Engineer: How does a nanobody grip exposed β-strands where greasy side chains sit among charged and polar ones? That is the problem posed by this thioesterase superfamily protein from Nostocales.

The target is: MNFELVSLQLQVRPNDLDSFGHVNNATVLEYLETGRWHWLKQHNLQGKQKILPVVARIEVNYRKEIILENVMIHTKLESDKKASNYQANFWQSIEIIKEGNPLVAVEARIKLVFIDSTKRTLRTLQEFLEGANDNTLTT

The starting nanobody, numbered sequentially rather than by an antibody scheme, is: QLQLVESGGGLVQAGGSLRLSCTASGSIYREGWFRQGPGKEREFVAVIYISGGKTYYVDSVKGRFTISRDNAKNTLYLQMNSLKSEDTAVYYCAAWFYGPEYDQYWGKGTRVTVSS

Here is the predicted structure of the unmutated complex.
């Protein structure tokens, strides 16, 4: 399967800001998660699933502070067909616009694993993708 | 190996036009142009996102410059119309890659001189 890079524009809310007027590091992780949910939605992978994606590793470079502004979140599933069957690795970035120029504020790599919600055993990326595609047959 | 090669610079009269091009390959998610005038800092000109084709411009070039990309040929273009002396600069192609390194990479530049 080939998956597209997906982009999401998000408006920072006043409630996202700390007392210094900046989005803190933890809230950045929430933006990244929102980007991954949007990626799932755009690929029709949202639905009732017995297999849950779970974050196993996060690598983040914080390059620029984010304030009350619009951001663009980019999300790409890295695909190496010879990679582990039990992992998905996402590349993500968050960009801000300054004087018309999009600047990279955050870069990240996110490793997901997949857990059977009942048995709590590891499942494959392929099983997750197949289970998500079945959500259109719930009737 | 990453290579960014600009072309199309030259001398042109005010009000004239030039088209710059840049060839780049790799896992690029956006590509753009910056410029550096004599004694000035390098400044943003325009950018295009490979997926979806969204574009951004600095205000001083809006309506005069058009950024575009031929994704099949991995070639970025900047059509510069209604050139002004203030557009005199070395123009740099820039690319942003997704993958292990997210650094912005620059070409060697192509000189544009606008005479009055």
């Amino acid at each position: 399967m080939n998956f597209e890079l997906v982009s999401l524009q998000l408006q920072v809310r006043p409630n996202d800001l700390d007392s210094f007027g900046h989005v803190n590091n933890a809230t950045v992780l929430e933006y990244l998660e929102t980007g991954r949910w949007h990626w799932l939605k755009q690929h029709n992978l949202q639905g009732k699933q017995k297999i849950l994606p779970v974050v196993a590793r996060i690598e983040v470079n914080y390059r620029k502070e984010i304030i009350l502004e619009n951001v663009m979140i980019h999300t790409k599933l890295e695909s190496d067909k010879k990679a582990s069957n039990y992992q998905a690795n996402f590349w993500q970035s968050i960009e801000i616009i300054k004087e018309g120029n999009p600047l990279v504020a955050v870069e990240a790599r996110i490793k997901l694993v997949f857990i059977d919600s009942t048995k709590r055993t590891l499942r494959t990326l392929q099983e997750f993708l197949e289970g998500a595609n079945d959500n259109t047959l719930t009737t | 190996q990453l290579q960014l090669v600009e072309s199309g610079g030259g001398l042109v009269q005010a009000g004239g036009s030039l088209r710059l091009s840049c060839t780049a390959s790799g896992s690029i998610y956006r590509e753009g142009w910056f410029r550096q005038g004599p004694g000035k800092e390098r400044e943003f000109v325009a950018v295009i996102y490979i997926s979806g084709g969204k574009t951004y411009y600095v205000d001083s070039v809006k309506g005069r410059f058009t950024i575009s990309r031929d994704n099949a040929k991995n070639t970025l273009y900047l059509q510069m119309n209604s050139l002004k002396s203030e557009d005199t600069a070395v123009y740099y192609c820039a690319a942003w890659f997704y993958g292990p390194e997210y650094d912005q990479y620059w070409g060697k530049g192509t000189r544009v001189t606008v005479s009055s």

Analyst: All structures and binding changes here are computed, not measured. Initially, the binder's Y29, R30 and Y49 converge on target E95, while its R30, F44, V47, Y49 and Y56 surround target P102. Binder Y98 and Y102 lie against target W91.

Engineer: Would Y49R/Y98R/Y102G be worth keeping in the binder?

Analyst: No, predicted binding declines. These tyrosines supply ring contacts and hydrogen bonds to target E95 and W91. Without them the binder cannot be placed reliably, though no single swap can be blamed.

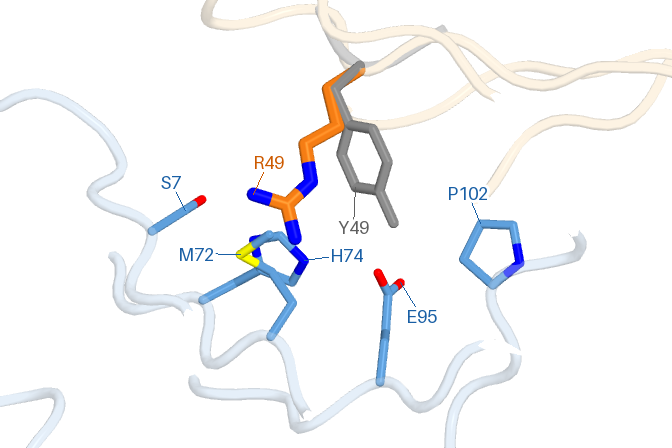
Y49R overlaid on the earlier pose near target H74, E95 and P102, with the old side chain gray, the new one orange and target residues blue. Here and below, any dashes link polar atoms that lie close in one sampled model; the text goes by what most predictions agree on, which may be fewer bonds.

Engineer: Does K54I weaken or strengthen binding?

Analyst: It weakens it in the prediction. Binder K54 has no stable target contact and the variant's placement is uncertain, so contacts don't explain the loss.

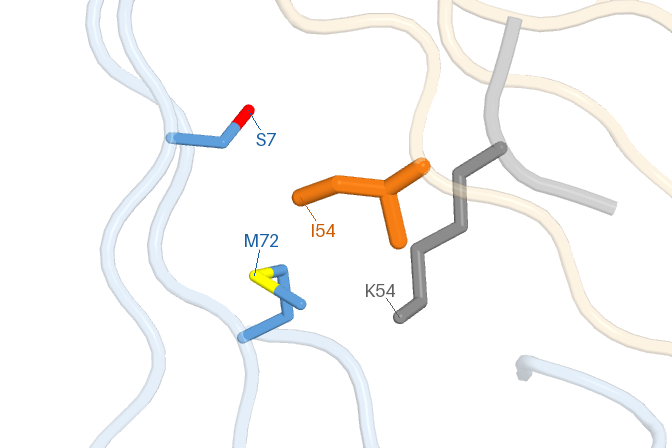
K54I beside target S7 and M72.

Engineer: Would G52N compromise the hold?

Analyst: Unlikely; the modelled hold stays about the same. Neither residue consistently touches the target, and the start remains the running best.

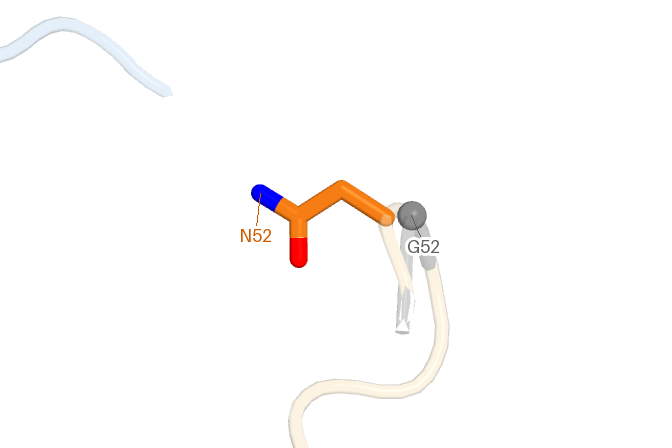
G52N, with no target residue close enough to draw.

Engineer: Is binding lower or higher after Y49F/Y98V/Y102D?

Analyst: It is predicted lower, with no dependable pose. Phenylalanine lacks the hydroxyl that bonds to target E95, and the other swaps strip rings from beside target W91. Any of these could matter.

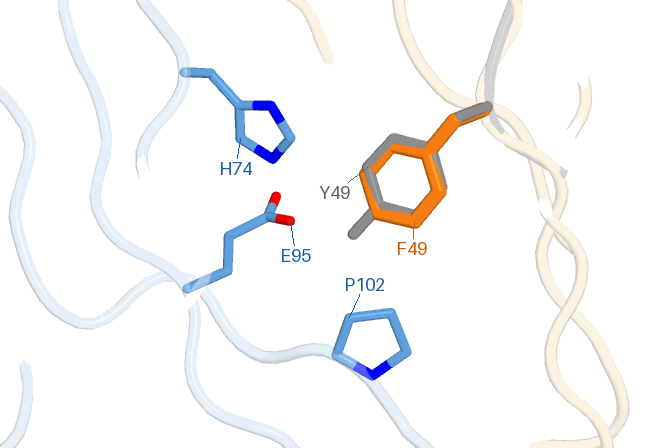
Y49F overlaid on the earlier pose near target H74, E95 and P102.

Engineer: Is W96R worth adopting?

Analyst: Not especially; computed binding barely changes, so it is left out. The tryptophan only grazes target V104. Arginine rests against it but brings positive charge near target R63, and the effects may cancel.

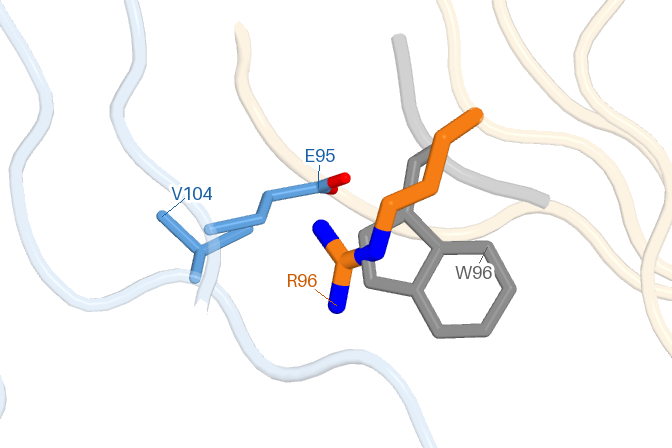
W96R with target E95 and V104.

Engineer: Does Y49S/Y56M/Y98F strengthen or weaken binding?

Analyst: It is expected to weaken it, and no clear pose emerges. The swaps remove rings lying on target H74, I97 and P102, plus binder Y98's hydroxyl, and their effects can't be separated here.

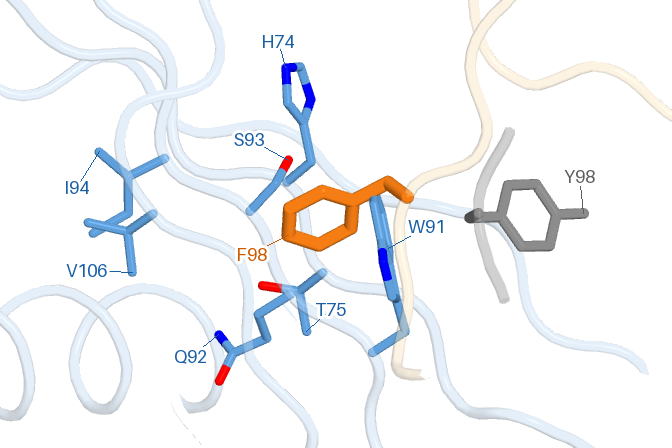
Y98F overlaid on the earlier pose near target H74, W91 and S93.

Engineer: Would Y102A loosen the hold?

Analyst: Unlikely; the predicted hold tightens greatly, making this the running best. Tyrosine hydrogen-bonds to target W91 and contacts both W91 and E107, while alanine keeps only the packing on W91. Perhaps the bulky ring costs more to accommodate than its contacts repay. Glycine and aspartate came with other swaps, so they don't test that idea.

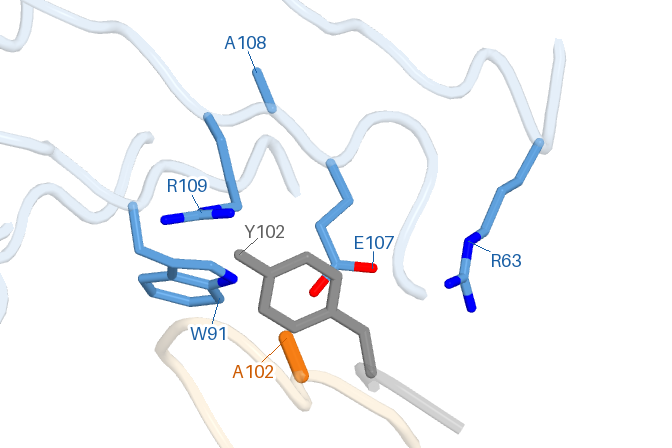
Y102A among target R63, W91 and E107.

Engineer: With A102 in place, is binding lower or higher after S51R?

Analyst: Lower, as modelled. Serine just brushes target L5, whereas arginine packs there, bonds to its backbone and forms a salt bridge with target E4. Those added contacts don't account for the decline.

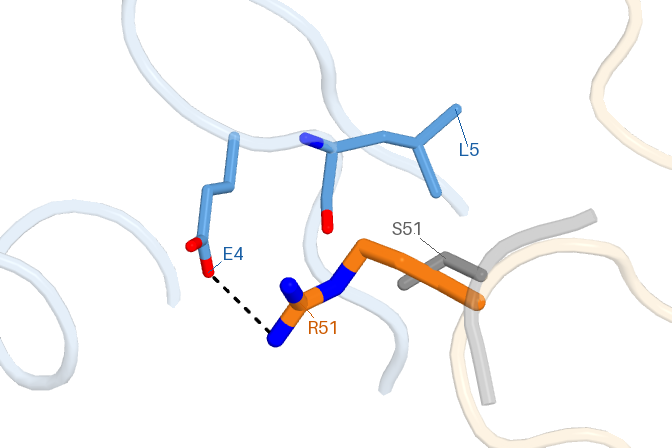
S51R beside target E4 and L5.

Engineer: Would Y49V be worth keeping?

Analyst: No, predicted binding falls steeply and the pose becomes uncertain. Tyrosine lies against target H74, E95 and P102 and hydrogen-bonds to E95. Valine cannot make that bond and probably lacks the reach to fill the space.

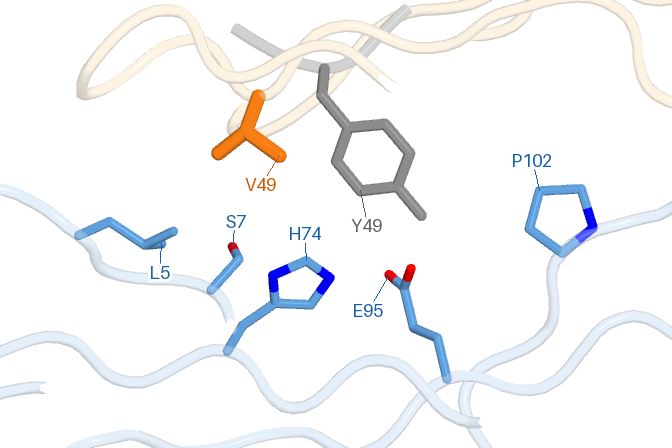
Y49V near target H74, E95 and P102.

Engineer: Does Y98F alone weaken or strengthen binding?

Analyst: It sharply weakens computed binding. Tyrosine sits against target K76 and W91, while phenylalanine yields no trustworthy pose. That implicates the hydroxyl, although no hydrogen bond appears to explain why.

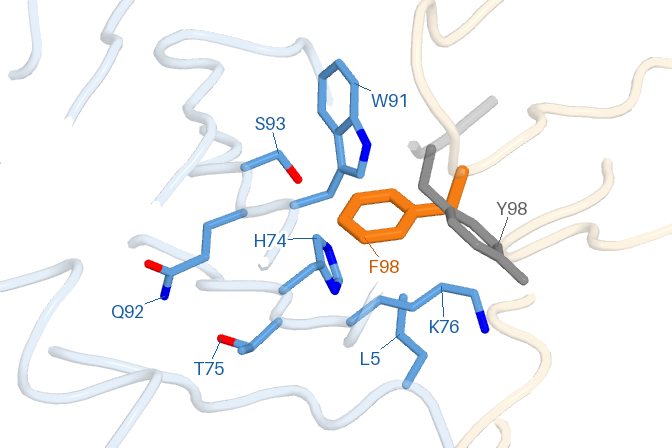
Y98F near target L5, K76 and W91.

Engineer: Would Y98K compromise the hold?

Analyst: Yes, severely, according to the prediction, which finds no settled placement. Lysine gives up the ring against target W91 and may be repelled by target K76.

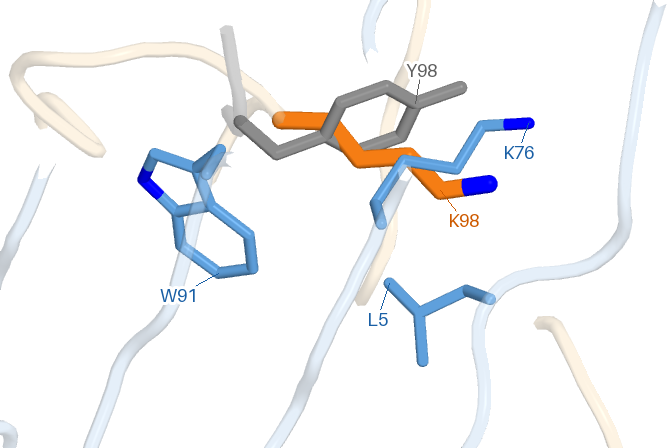
Y98K overlaid on the earlier pose near target L5, K76 and W91.

Engineer: Is binding higher or lower with W96S/Y98K/P100D?

Analyst: It is predicted far lower, again without a reliable pose. Binder W96 only skims target V104, as binder P100 does target E78 and R109. Y98K is damaging alone and could suffice, so the other swaps remain unjudged.

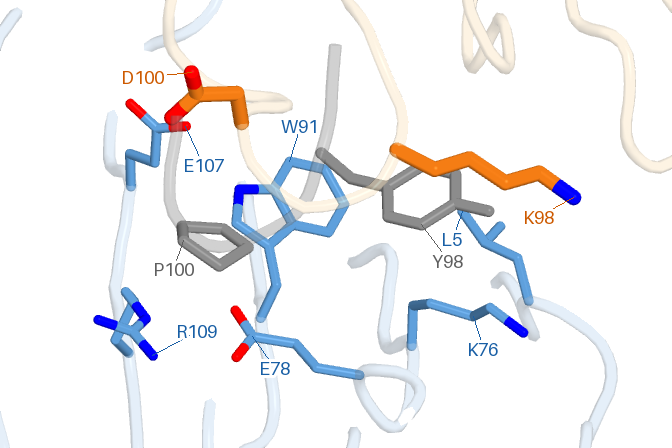
Y98K/P100D overlaid on the earlier pose near target K76, E78, W91 and R109.

Engineer: Is V47I worth taking on?

Analyst: No, expected binding drops a long way. Valine rests on target P102, and with isoleucine the binder's position is unresolved. The fit may be too snug for an extra carbon.

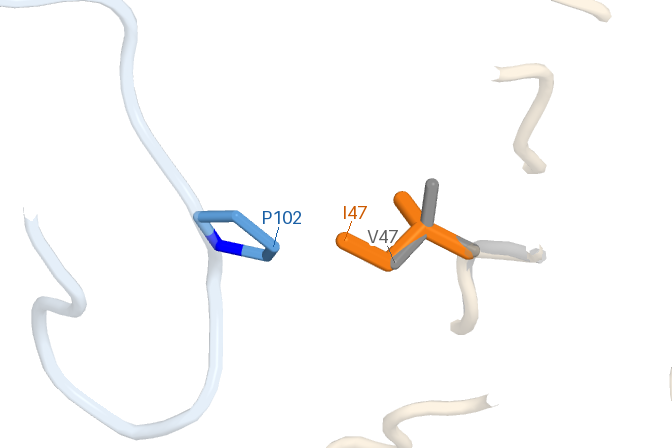
V47I overlaid on the earlier pose beside target P102.

Engineer: Does W96R weaken or strengthen binding now that A102 is present?

Analyst: It strengthens predicted binding and joins the running best. Arginine again turns a glancing touch on target V104 into packing, despite nearby target R63. Binder Y56 shifts from target P102 to G100, and binder Y49 loses packing against target E95. The swap was neutral earlier, so A102 may let the interface settle differently.

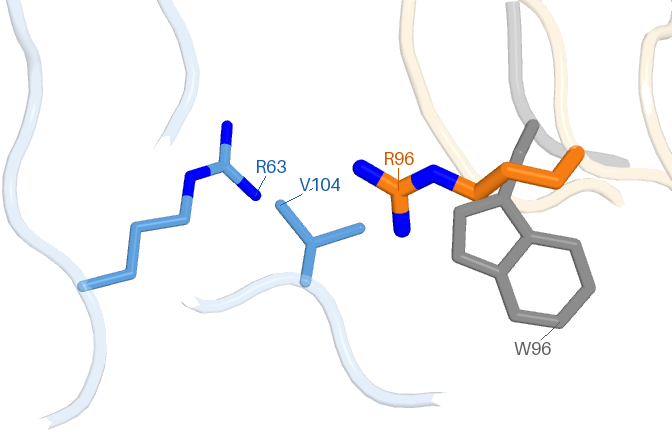
W96R with target R63 and V104.

Engineer: Would E31Q/G52N/K54I put the hold at risk?

Analyst: Unlikely; the modelled hold tightens, and all three are carried forward. None of the old residues contacts the target steadily, nor does Q31. Now binder N52 and neighbouring S51 hydrogen-bond to target S7's backbone, and I54 lies against target Q9 and M72, although binder R96 leaves target V104. Singly, in the starting design, G52N was neutral and K54I harmful, so the gain seems to depend on context, and no one swap earns the credit.

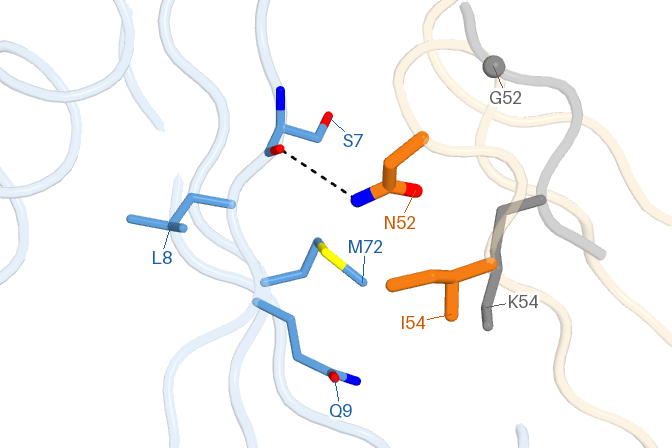
G52N/K54I beside target S7, L8, Q9 and M72.

Engineer: Is binding lower or higher after N52L?

Analyst: Far lower, by prediction. Leucine contacts target S7, L8 and M72, but binder positions 51 and 52 both lose their bonds to the S7 backbone. This strand apparently prefers polar partners to extra hydrophobic surface.

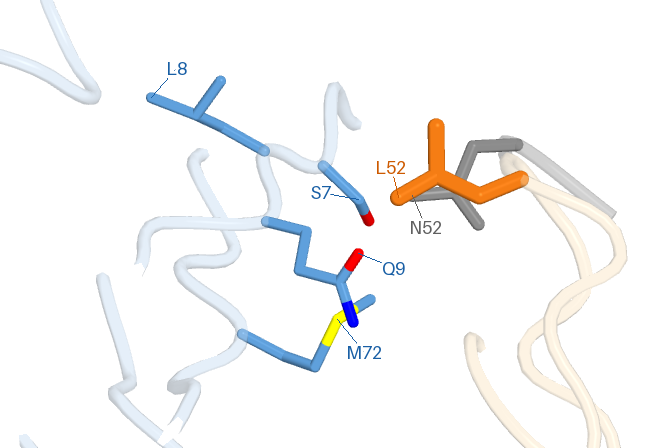
N52L beside target S7, L8, Q9 and M72.

Engineer: Would S51Y/Y56L/R96H be worth keeping?

Analyst: No, computed binding declines. Y51 reaches target E4 and L5, L56 stays on target I97 and G100, and H96 meets target V104. However, the hydrogen bonds to target S7 and Q9 vanish, as does binder I54's contact with Q9. Those losses plausibly outweigh the new packing.

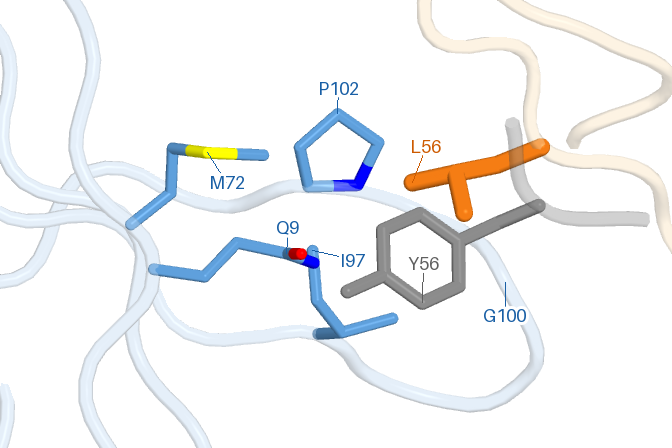
Y56L near target Q9, I97 and G100.

Engineer: Which design is best overall?

Analyst: The one carrying E31Q/G52N/K54I/W96R/Y102A, which has a confidently modelled interface and is predicted to bind far better than the start.

Its sequence is: QLQLVESGGGLVQAGGSLRLSCTASGSIYRQGWFRQGPGKEREFVAVIYISNGITYYVDSVKGRFTISRDNAKNTLYLQMNSLKSEDTAVYYCAARFYGPEADQYWGKGTRVTVSS

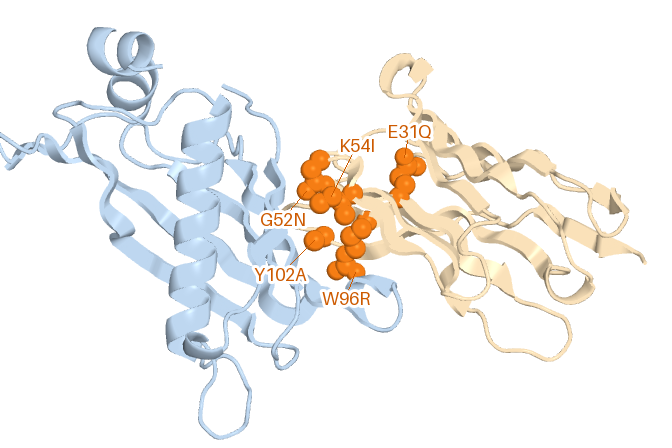
The whole final complex, with the target pale blue, the binder pale orange and side chains that differ from the start as orange spheres.

Engineer: So what does this target want from a binder?

Analyst: The predictions favor tyrosines at binder 49 and 98, one bonding to target E95 and the other lying on target K76 and W91, with valine at 47 against target P102. Binder Y29 and R30 also engage E95, though neither is varied. Alanine suits binder 102, and with it arginine suits 96. Along target S7 to Q9, the favored combination is small polar S51 and N52 for the backbone, hydrophobic I54 for packing and Y56 for a hydrogen bond.

They disfavor extra bulk at binder 47 or 51, leucine at 52, and replacing Y49 or Y98, even with phenylalanine at 98. Added contacts alone don't ensure better predicted binding, and a swap's value can change with its companions.